# Reading side-chain swaps in a nanobody against the GTPase Der

The target is the KH-like domain of the GTPase Der from Acinetobacter baumannii: LKVSPAKLTQILNDATDQHQPPTVQGRRIKMRYAHMGGQNPPTIVIHGNKVDKTPADYRRYLENVFRKVYKLEGTPVKIEFKTSE

The starting binder is a nanobody (VHH): QWQLVESGGGLVQAGGSLRLSCTASGFTYRIDLMGWYRQTAGNEREWVAFIFSDGGKFYADSVKGRFTISRDNAKNTVYLQMNSLKPEDTAVYYCAALVDYSGGGSGRVEMYWGQGTPVTVSS

Here is the predicted structure of the unmutated complex.
Amino acid sequence: LKVSPAKLTQILNDATDQHQPPTVQGRRIKMRYAHMGGQNPPTIVIHGNKVDKTPADYRRYLENVFRKVYKLEGTPVKIEFKTSE
Amino acid sequence: QWQLVESGGGLVQAGGSLRLSCTASGFTYRIDLMGWYRQTAGNEREWVAFIFSDGGKFYADSVKGRFTISRDNAKNTVYLQMNSLKPEDTAVYYCAALVDYSGGGSGRVEMYWGQGTPVTVSS
């Protein structure tokens, strides 16, 4: 499965537009860029501000979005978050 | 027409340093992210480091502490200072730019790639 960073980021932007990430400690989680990581399981790496604070229910929302778009139903999809330095 | 022009690659001994640069020109839309990927023969491109227009930086674990990314927004130029180079860093390094097509509620972005600049680290 090959998916470009631009396409993954477009899917991420659409998902966050439909259902915004929650505010944590008065600050909004901002998800800025997505790309593929590892392959077993398929792993999507999401970079942004405060993304390490993402609640589990929002992580599951994103996992479901990516599963549906790429027809990975029944296959685990792992999301890794990386916060800017 | 747009261009991404890379420079700074070459042959260097292990432990040495190189500085890559990439200048973007001809883009009519804002470039939110610039950075570097690399590719070895038989493998997919892997991300190395990238930097957003506001200065936010990200590094792959394999290069943290050795590579430093920086950006000159006025010149649309990104730099990668590569120190303590290892033979494992041998690859073709590609400049990447993520262009944000403003009006932006649609989430439209496009990734653009340079031609690549080879880096060889000999032992």

The site spans a helical patch (target P5, A6, T9, Q10, N13, D14 and D17), a strand surface (target R32, Y33, H35, H47, G48, N49, K82 and T83) and nearby loops (target K2, Q39, S84 and E85). Of the nanobody's three binding loops, CDR3 faces the helical patch, while CDR1 and CDR2 join framework residues over the strands. Numbering is sequential along each chain and follows no antibody scheme.

All structures and binding effects here are computed, and none has been checked by experiment. Each candidate is made from the best design so far, the incumbent, and compared with it.

## Candidate 1: F50→W

What happens when this CDR2 phenylalanine becomes the larger tryptophan?

Result: The swap is predicted to impair binding severely, and the starting design remains the incumbent. Binder F50 rests against target Y33 and H47, whereas the tryptophan version cannot be placed reliably on the target. A plausible reading is that the space over these strands fits a phenyl ring with little to spare.

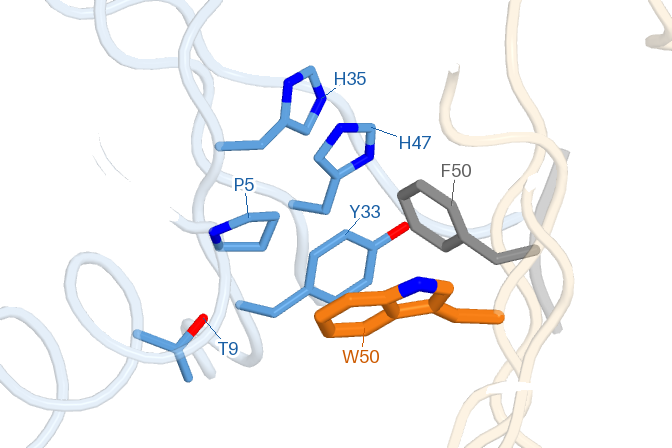
F50→W is shown with the old side chain in gray, the new one in orange, and target P5, T9, Y33, H35 and H47 in blue. In every panel, a dashed line is a polar contact in that particular model; a bond that most other predictions lack is treated as absent in the text.

## Candidate 2: F52→W + G107→K + V109→F

How does the nanobody fare with a larger ring in CDR2, plus a lysine and a phenylalanine in CDR3?

Result: Computed binding goes down sharply, so the incumbent stays. In the incumbent, F52 lies against target R32, G107 grazes target Q10 and N13, and V109 meets target A6, T9 and Q10. With all three enlarged, no trustworthy complex emerges, and this candidate cannot tell us which swap is responsible.

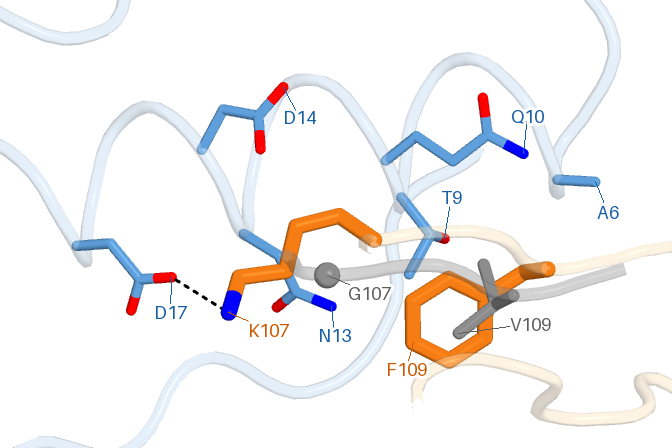
V109→F and G107→K appear beside target A6, T9, Q10, N13, D14 and D17.

## Candidate 3: G56→D + L98→F + V109→F

What follows from an aspartate in CDR2 and two phenylalanines in CDR3?

Result: The combination is expected to enhance affinity and becomes the incumbent. Binder G56 has no lasting partner, but D56 forms a salt bridge with target R32, hydrogen-bonds to N49 and touches S84. F98 keeps the leucine's contacts with target A6 and Y33 and adds P5 and T9. F109 gives up a backbone hydrogen bond to target Q10 while extending its packing from A6 and T9 to Q10 and N13.

The broad rings may cover the helix better than branched side chains do, and the acid complements an arginine, but the credit belongs to the set.

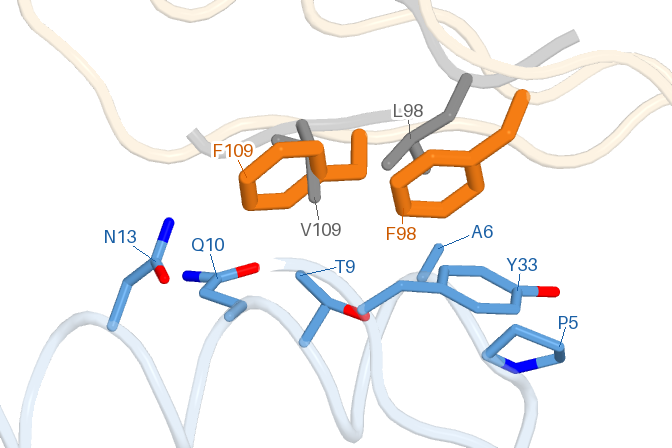
V109→F and L98→F are drawn with target P5, A6, T9, Q10, N13 and Y33.

## Candidate 4: F98→L + Y101→P + S102→G

Suppose CDR3 takes back its leucine and gains a neighboring proline and glycine: which way does the prediction move?

Result: The calculation strongly disfavors this candidate, and it is dropped. The incumbent's F98 spans target P5, A6, T9 and Y33, while its Y101 and S102 make no persistent contact. The altered nanobody has no dependable placement. Proline restricts a backbone and glycine loosens it, so together with the loss of the F98 ring they may reshape the loop.

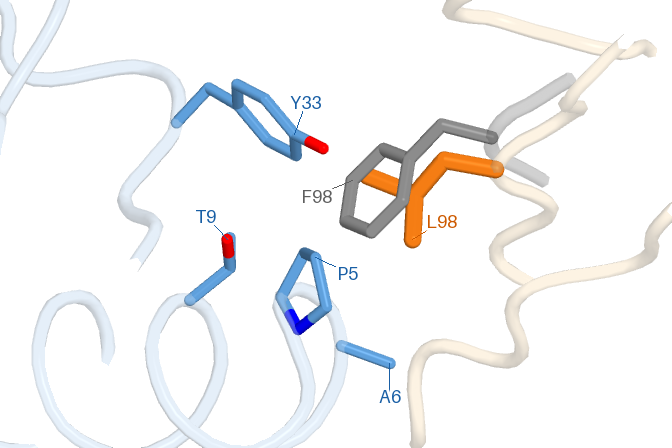
F98→L is seen against target P5, A6, T9 and Y33.

## Candidate 5: G107→K

What does a lysine in place of this CDR3 glycine do on its own?

Result: Computed binding goes up, and K107 is carried forward. The glycine offers a backbone hydrogen bond to target Q10. The lysine instead lies along target N13 and forms a salt bridge with D17, although binder E44 loses touch with target K2. A long, positive side chain appears to suit the acidic part of the helix.

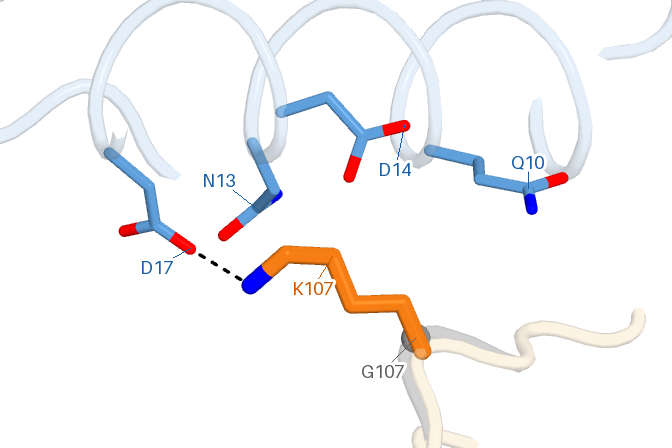
G107→K is shown with target Q10, N13, D14 and D17.

## Candidate 6: F98→L + D100→N + S106→R

How does the return to leucine work out alongside two swaps that make CDR3 more positive?

Result: Predicted binding is essentially unchanged, and the incumbent holds. Binder L98 keeps target A6 and Y33 but lets go of P5 and T9. Binder positions 100 and 106 have no steady partner before or after. Some CDR2 packing on target H47, K82 and S84 also disappears, while binder E44 regains target K2. The contacts do not explain why these losses cost so little.

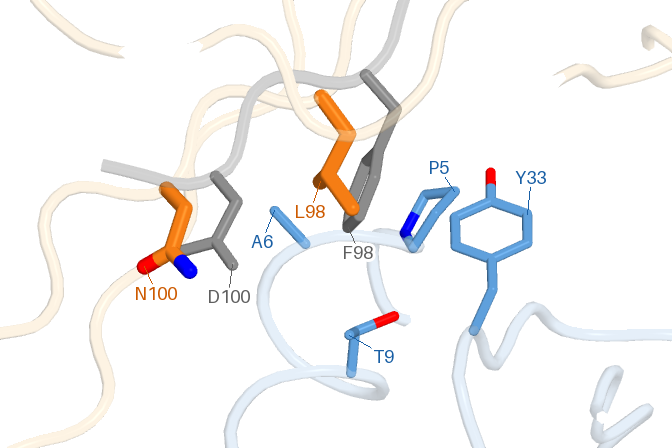
F98→L and D100→N appear with target P5, A6, T9 and Y33.

## Candidate 7: K57→Q + F58→Y

What comes of removing a charge and adding a hydroxyl at adjacent CDR2 positions?

Result: The predicted effect is negative, so neither swap is kept. Binder Q57 preserves the backbone-to-backbone hydrogen bond with target E85. Y58 retains the ring's packing on target H47, G48, K82, T83 and S84 and adds a hydrogen bond to the G48 backbone. Elsewhere, binder E44 picks up target K2 and Q39, but binder D61 loses a salt bridge with target K82.

That loss, or the cost of stripping water from the hydroxyl, may outweigh the gains. An extra hydrogen bond does not guarantee a better prediction.

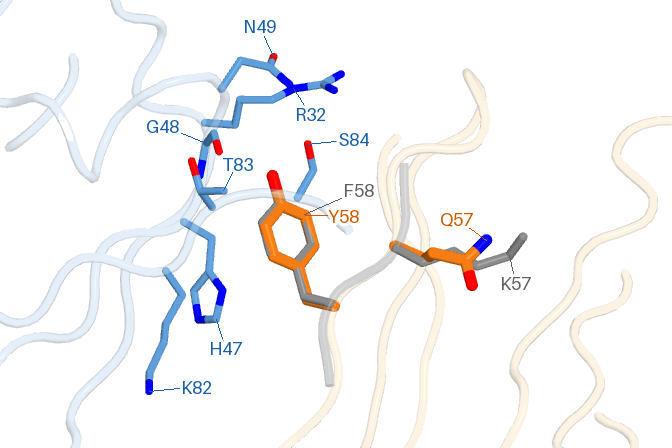
F58→Y and K57→Q are drawn among target R32, H47, G48, N49, K82, T83 and S84.

## Candidate 8: S102→G

Does it matter if this CDR3 serine loses its side chain?

Result: The swap is expected to reduce affinity, and the serine stays. Neither residue holds a contact with the target, and the only gains are between binder E44 and target Q39, so the contacts leave the decline unexplained. Glycine may make the loop more flexible and thus costlier to fix in its bound shape.

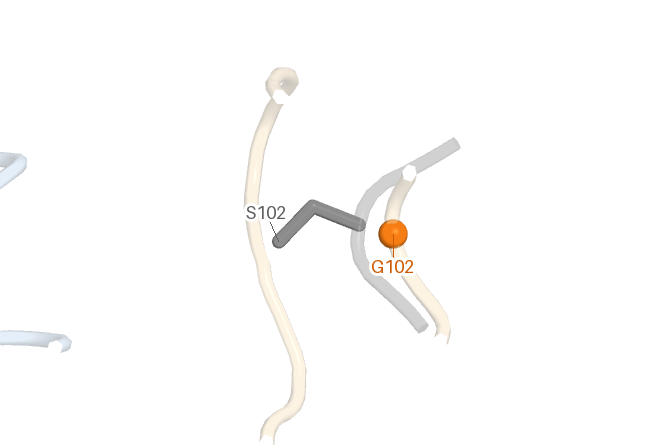
S102→G is shown with no target residue near enough to draw.

## Candidate 9: Y29→F + F98→L

What if the leucine in CDR3 comes with the removal of a hydroxyl from CDR1?

Result: This pair is predicted to impair binding and is set aside. Binder position 29 has no regular partner with either ring. L98 again reaches target A6 and Y33 but misses P5 and T9. New contacts, from binder E44 to target K2 and binder K57 to target E85, do not rescue it. Thinner coverage of the helix could contribute, though candidate 6 tolerates the same leucine in other company.

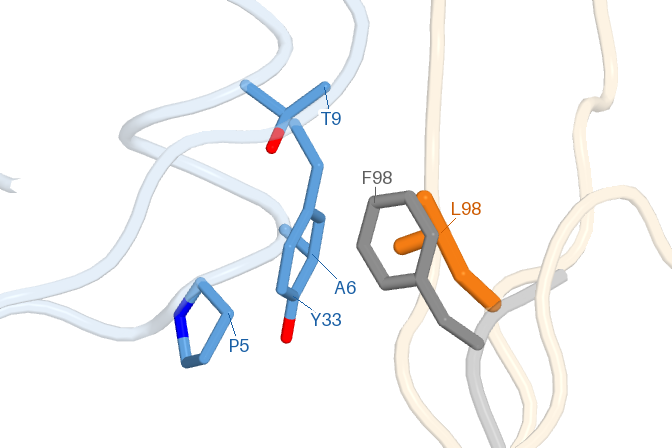
F98→L is pictured beside target P5, A6, T9 and Y33.

## Candidate 10: D56→S

How does a neutral serine compare with the aspartate in CDR2?

Result: Computed binding stays about level, and the incumbent keeps D56. Serine replaces the salt bridge to target R32 with a hydrogen bond and gives up target N49 and S84. Meanwhile, binder Y59 meets target E85, and binder K107 pairs with target D14. The negative charge at position 56 thus seems dispensable when a small polar group can still engage the arginine.

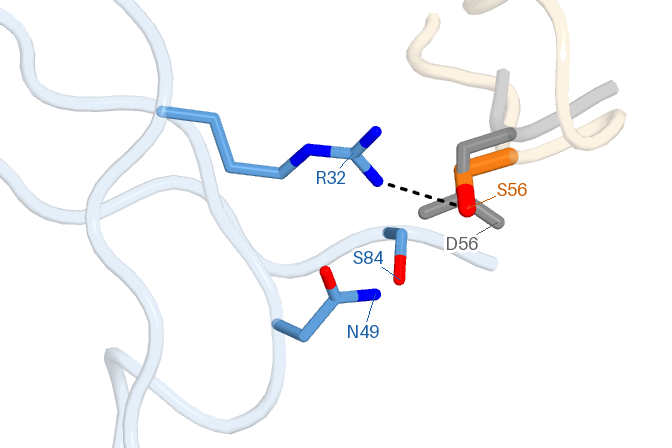
D56→S is shown with target R32, N49 and S84.

## Candidate 11: Y101→P + M111→Q

What is the effect of placing a proline and a glutamine in CDR3?

Result: The calculation favors the pair, which gives a new incumbent. Binder M111 leans on target P5 and Y33. Q111 keeps the first contact and hydrogen-bonds to the tyrosine, a natural partner for an amide. P101, like Y101, makes no sustained contact. Some packing is lost, as binder F98, K107 and F109 release target P5, N13 and A6, respectively. The gain could reflect the new bond, a stiffer loop or both.

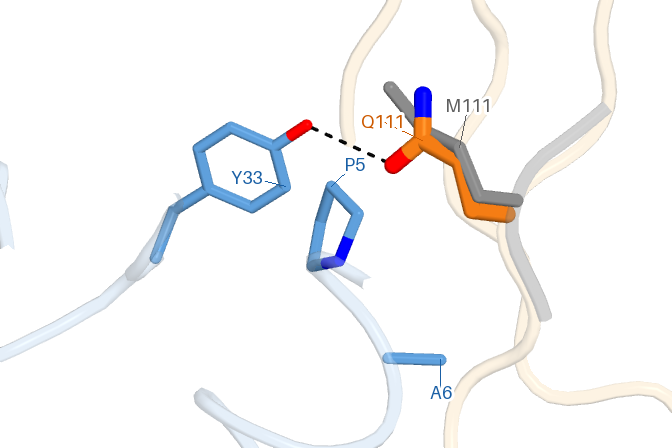
M111→Q appears next to target P5, A6 and Y33.

## Candidate 12: Q111→D

What changes when that glutamine becomes a shorter, charged aspartate?

Result: The predicted effect is roughly neutral, so Q111 remains. Binder D111 loses the bond to target Y33, but hydrogen-bonds to target S4 and the A6 backbone while touching P5 and A6. Binder K107, R108 and W113 gain contacts with target N13, Q10 and P5, respectively. Aspartate often pairs with exposed backbone near the start of a helix, and here one polar arrangement seems to stand in for another.

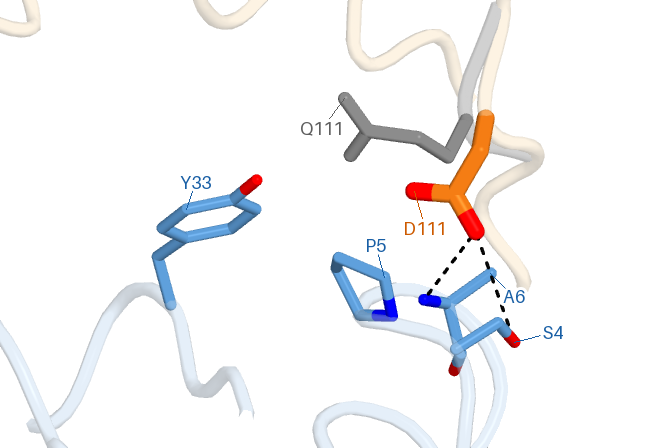
Q111→D is drawn with target S4, P5, A6 and Y33.

## Candidate 13: F52→W

How does this CDR2 tryptophan fare as a single swap?

Result: It is expected to reduce affinity greatly and is not adopted. Binder F52 sits against target R32, whose flat, charged end suits an aromatic ring. With tryptophan, no convincing bound arrangement is found, perhaps because the double ring is too bulky there. This swap could also account for candidate 2, although the surrounding sequence differs.

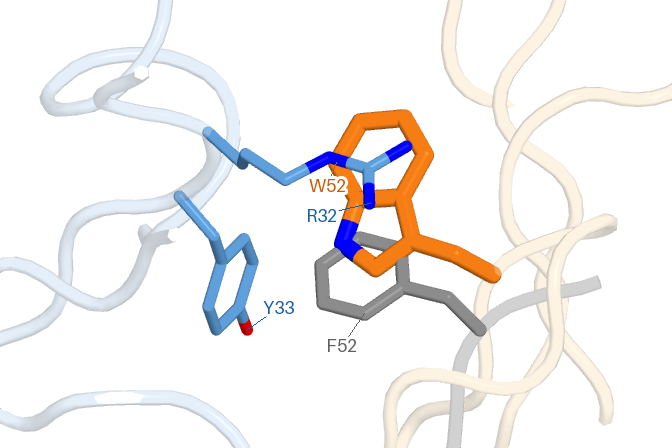
F52→W is shown beside target R32 and Y33.

## Candidate 14: L33→M

What happens when a branched leucine in CDR1 gives way to an unbranched methionine?

Result: The swap is predicted to improve binding, and M33 joins the incumbent. Both side chains rest on target Y33. The contact changes lie in CDR3, where binder F109 gains packing on target A6, T9 and Q10, and binder F98 leaves target A6. The flexible methionine may let its neighbors settle more closely onto the helix.

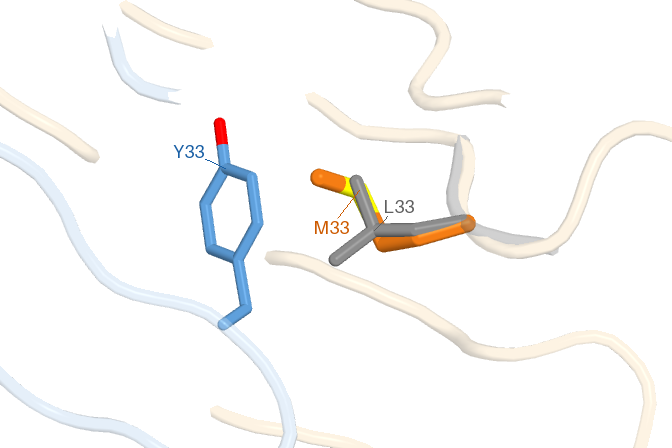
L33→M in the binder is pictured with target Y33.

## Candidate 15: F58→Q

What does a polar amide do in place of this CDR2 ring?

Result: The predicted effect is strongly negative, and F58 is retained. The phenyl ring lies across target H47, G48, K82, T83 and S84, whereas the glutamine version leaves the nanobody's position uncertain. A narrow, polar side chain probably cannot replace a flat surface that spans these two stretches of the target.

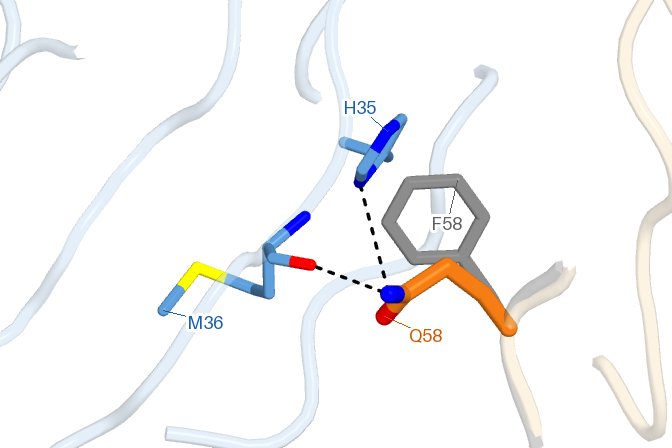
F58→Q is shown with the old binder laid onto the new pose, alongside target H35 and M36.

## Candidate 16: F50→Y

How much difference does one added hydroxyl make on this CDR2 ring?

Result: Computed binding goes down steeply, leaving the incumbent in place. Binder Y50 touches target Y33, H35 and H47, just as F50 now does. Nearby, however, binder W47 and F58 lose target K82, and binder D56 loses target S84. Taken with the tryptophan in candidate 1, this suggests a tight space where extra bulk disturbs the neighboring contacts.

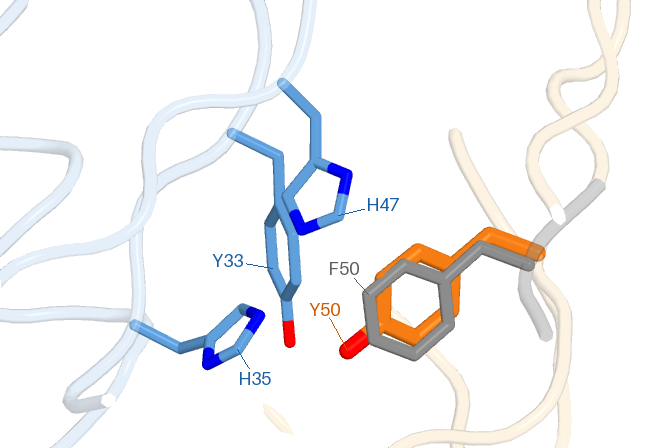
F50→Y appears with target Y33, H35 and H47.

## Candidate 17: D56→G + F98→L

What follows when these CDR2 and CDR3 positions both return to their starting residues?

Result: The pair is heavily disfavored by the calculation, and the incumbent stands. Binder G56 loses the aspartate's hold on target R32, N49 and S84. L98 keeps target Y33 and trades T9 for A6. Binder K64 and W113 also part from target E85 and P5, while binder F52 and S106 gain target Y33 and N13. Serine at 56 and leucine at 98 are tolerated in separate earlier candidates, so the cost may come from having no polar side chain at 56, or from weakening both loops at once.

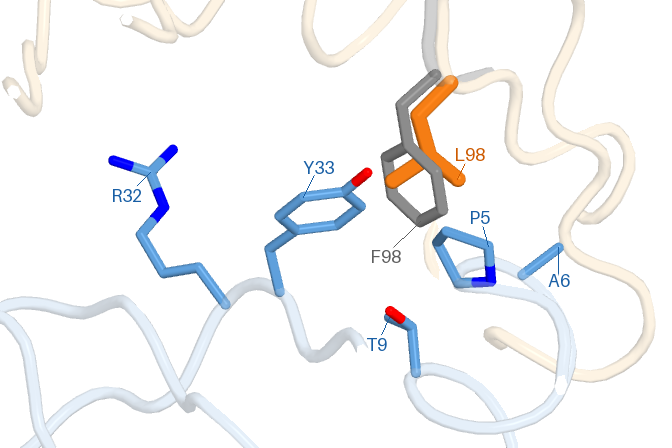
F98→L is drawn with target P5, A6, T9, R32 and Y33.

## The final design

The best design overall is candidate 14: QWQLVESGGGLVQAGGSLRLSCTASGFTYRIDMMGWYRQTAGNEREWVAFIFSDGDKFYADSVKGRFTISRDNAKNTVYLQMNSLKPEDTAVYYCAAFVDPSGGGSKRFEQYWGQGTPVTVSS

It carries L33→M + G56→D + L98→F + Y101→P + G107→K + V109→F + M111→Q. Its predicted binding is far better than that of the starting nanobody, and its interface is modeled with confidence.

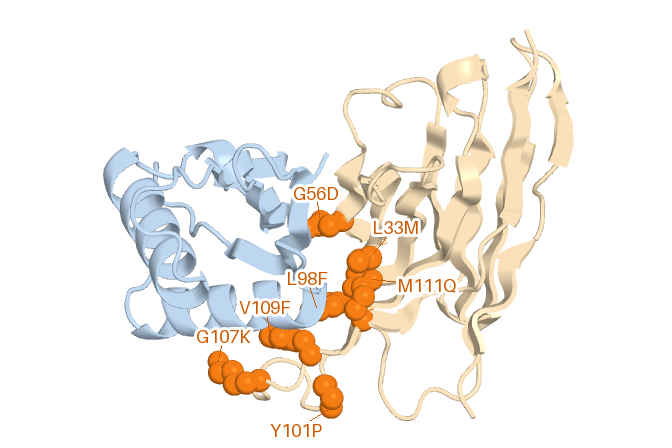
The whole final complex shows the target in pale blue, the binder in pale orange and the side chains that differ from the start as orange spheres.

## What this target wants from a binder

Over the strands, the predictions favor phenylalanine at binder positions 50, 52 and 58, covering target R32, Y33, H35, H47 and the stretch from K82 to S84. Framework Y37 and W47 add to this surface, and methionine is preferred to leucine at binder position 33. Charged pairs surround it: binder D54 and D56 with target R32, and binder E44, D61 and K64 with target K2, K82 and E85. Of these charged positions only 56 is varied, and serine serves about as well there.

Along the helix, the predictions favor a lysine at binder position 107 to reach target D14 and D17, and accept either glutamine or aspartate as a hydrogen-bonding group at 111. Binder F98 and F109 cover the helix and P101 may steady the loop, though each of these enters as part of a group of swaps.

The calculations argue against larger rings at binder positions 50 and 52, glutamine at 58, glycine at 102, and the pairs K57→Q + F58→Y, Y29→F + F98→L and D56→G + F98→L. Overall, they favor keeping the closely fitted aromatic core over the strands while adding packing and complementary charge along the helix.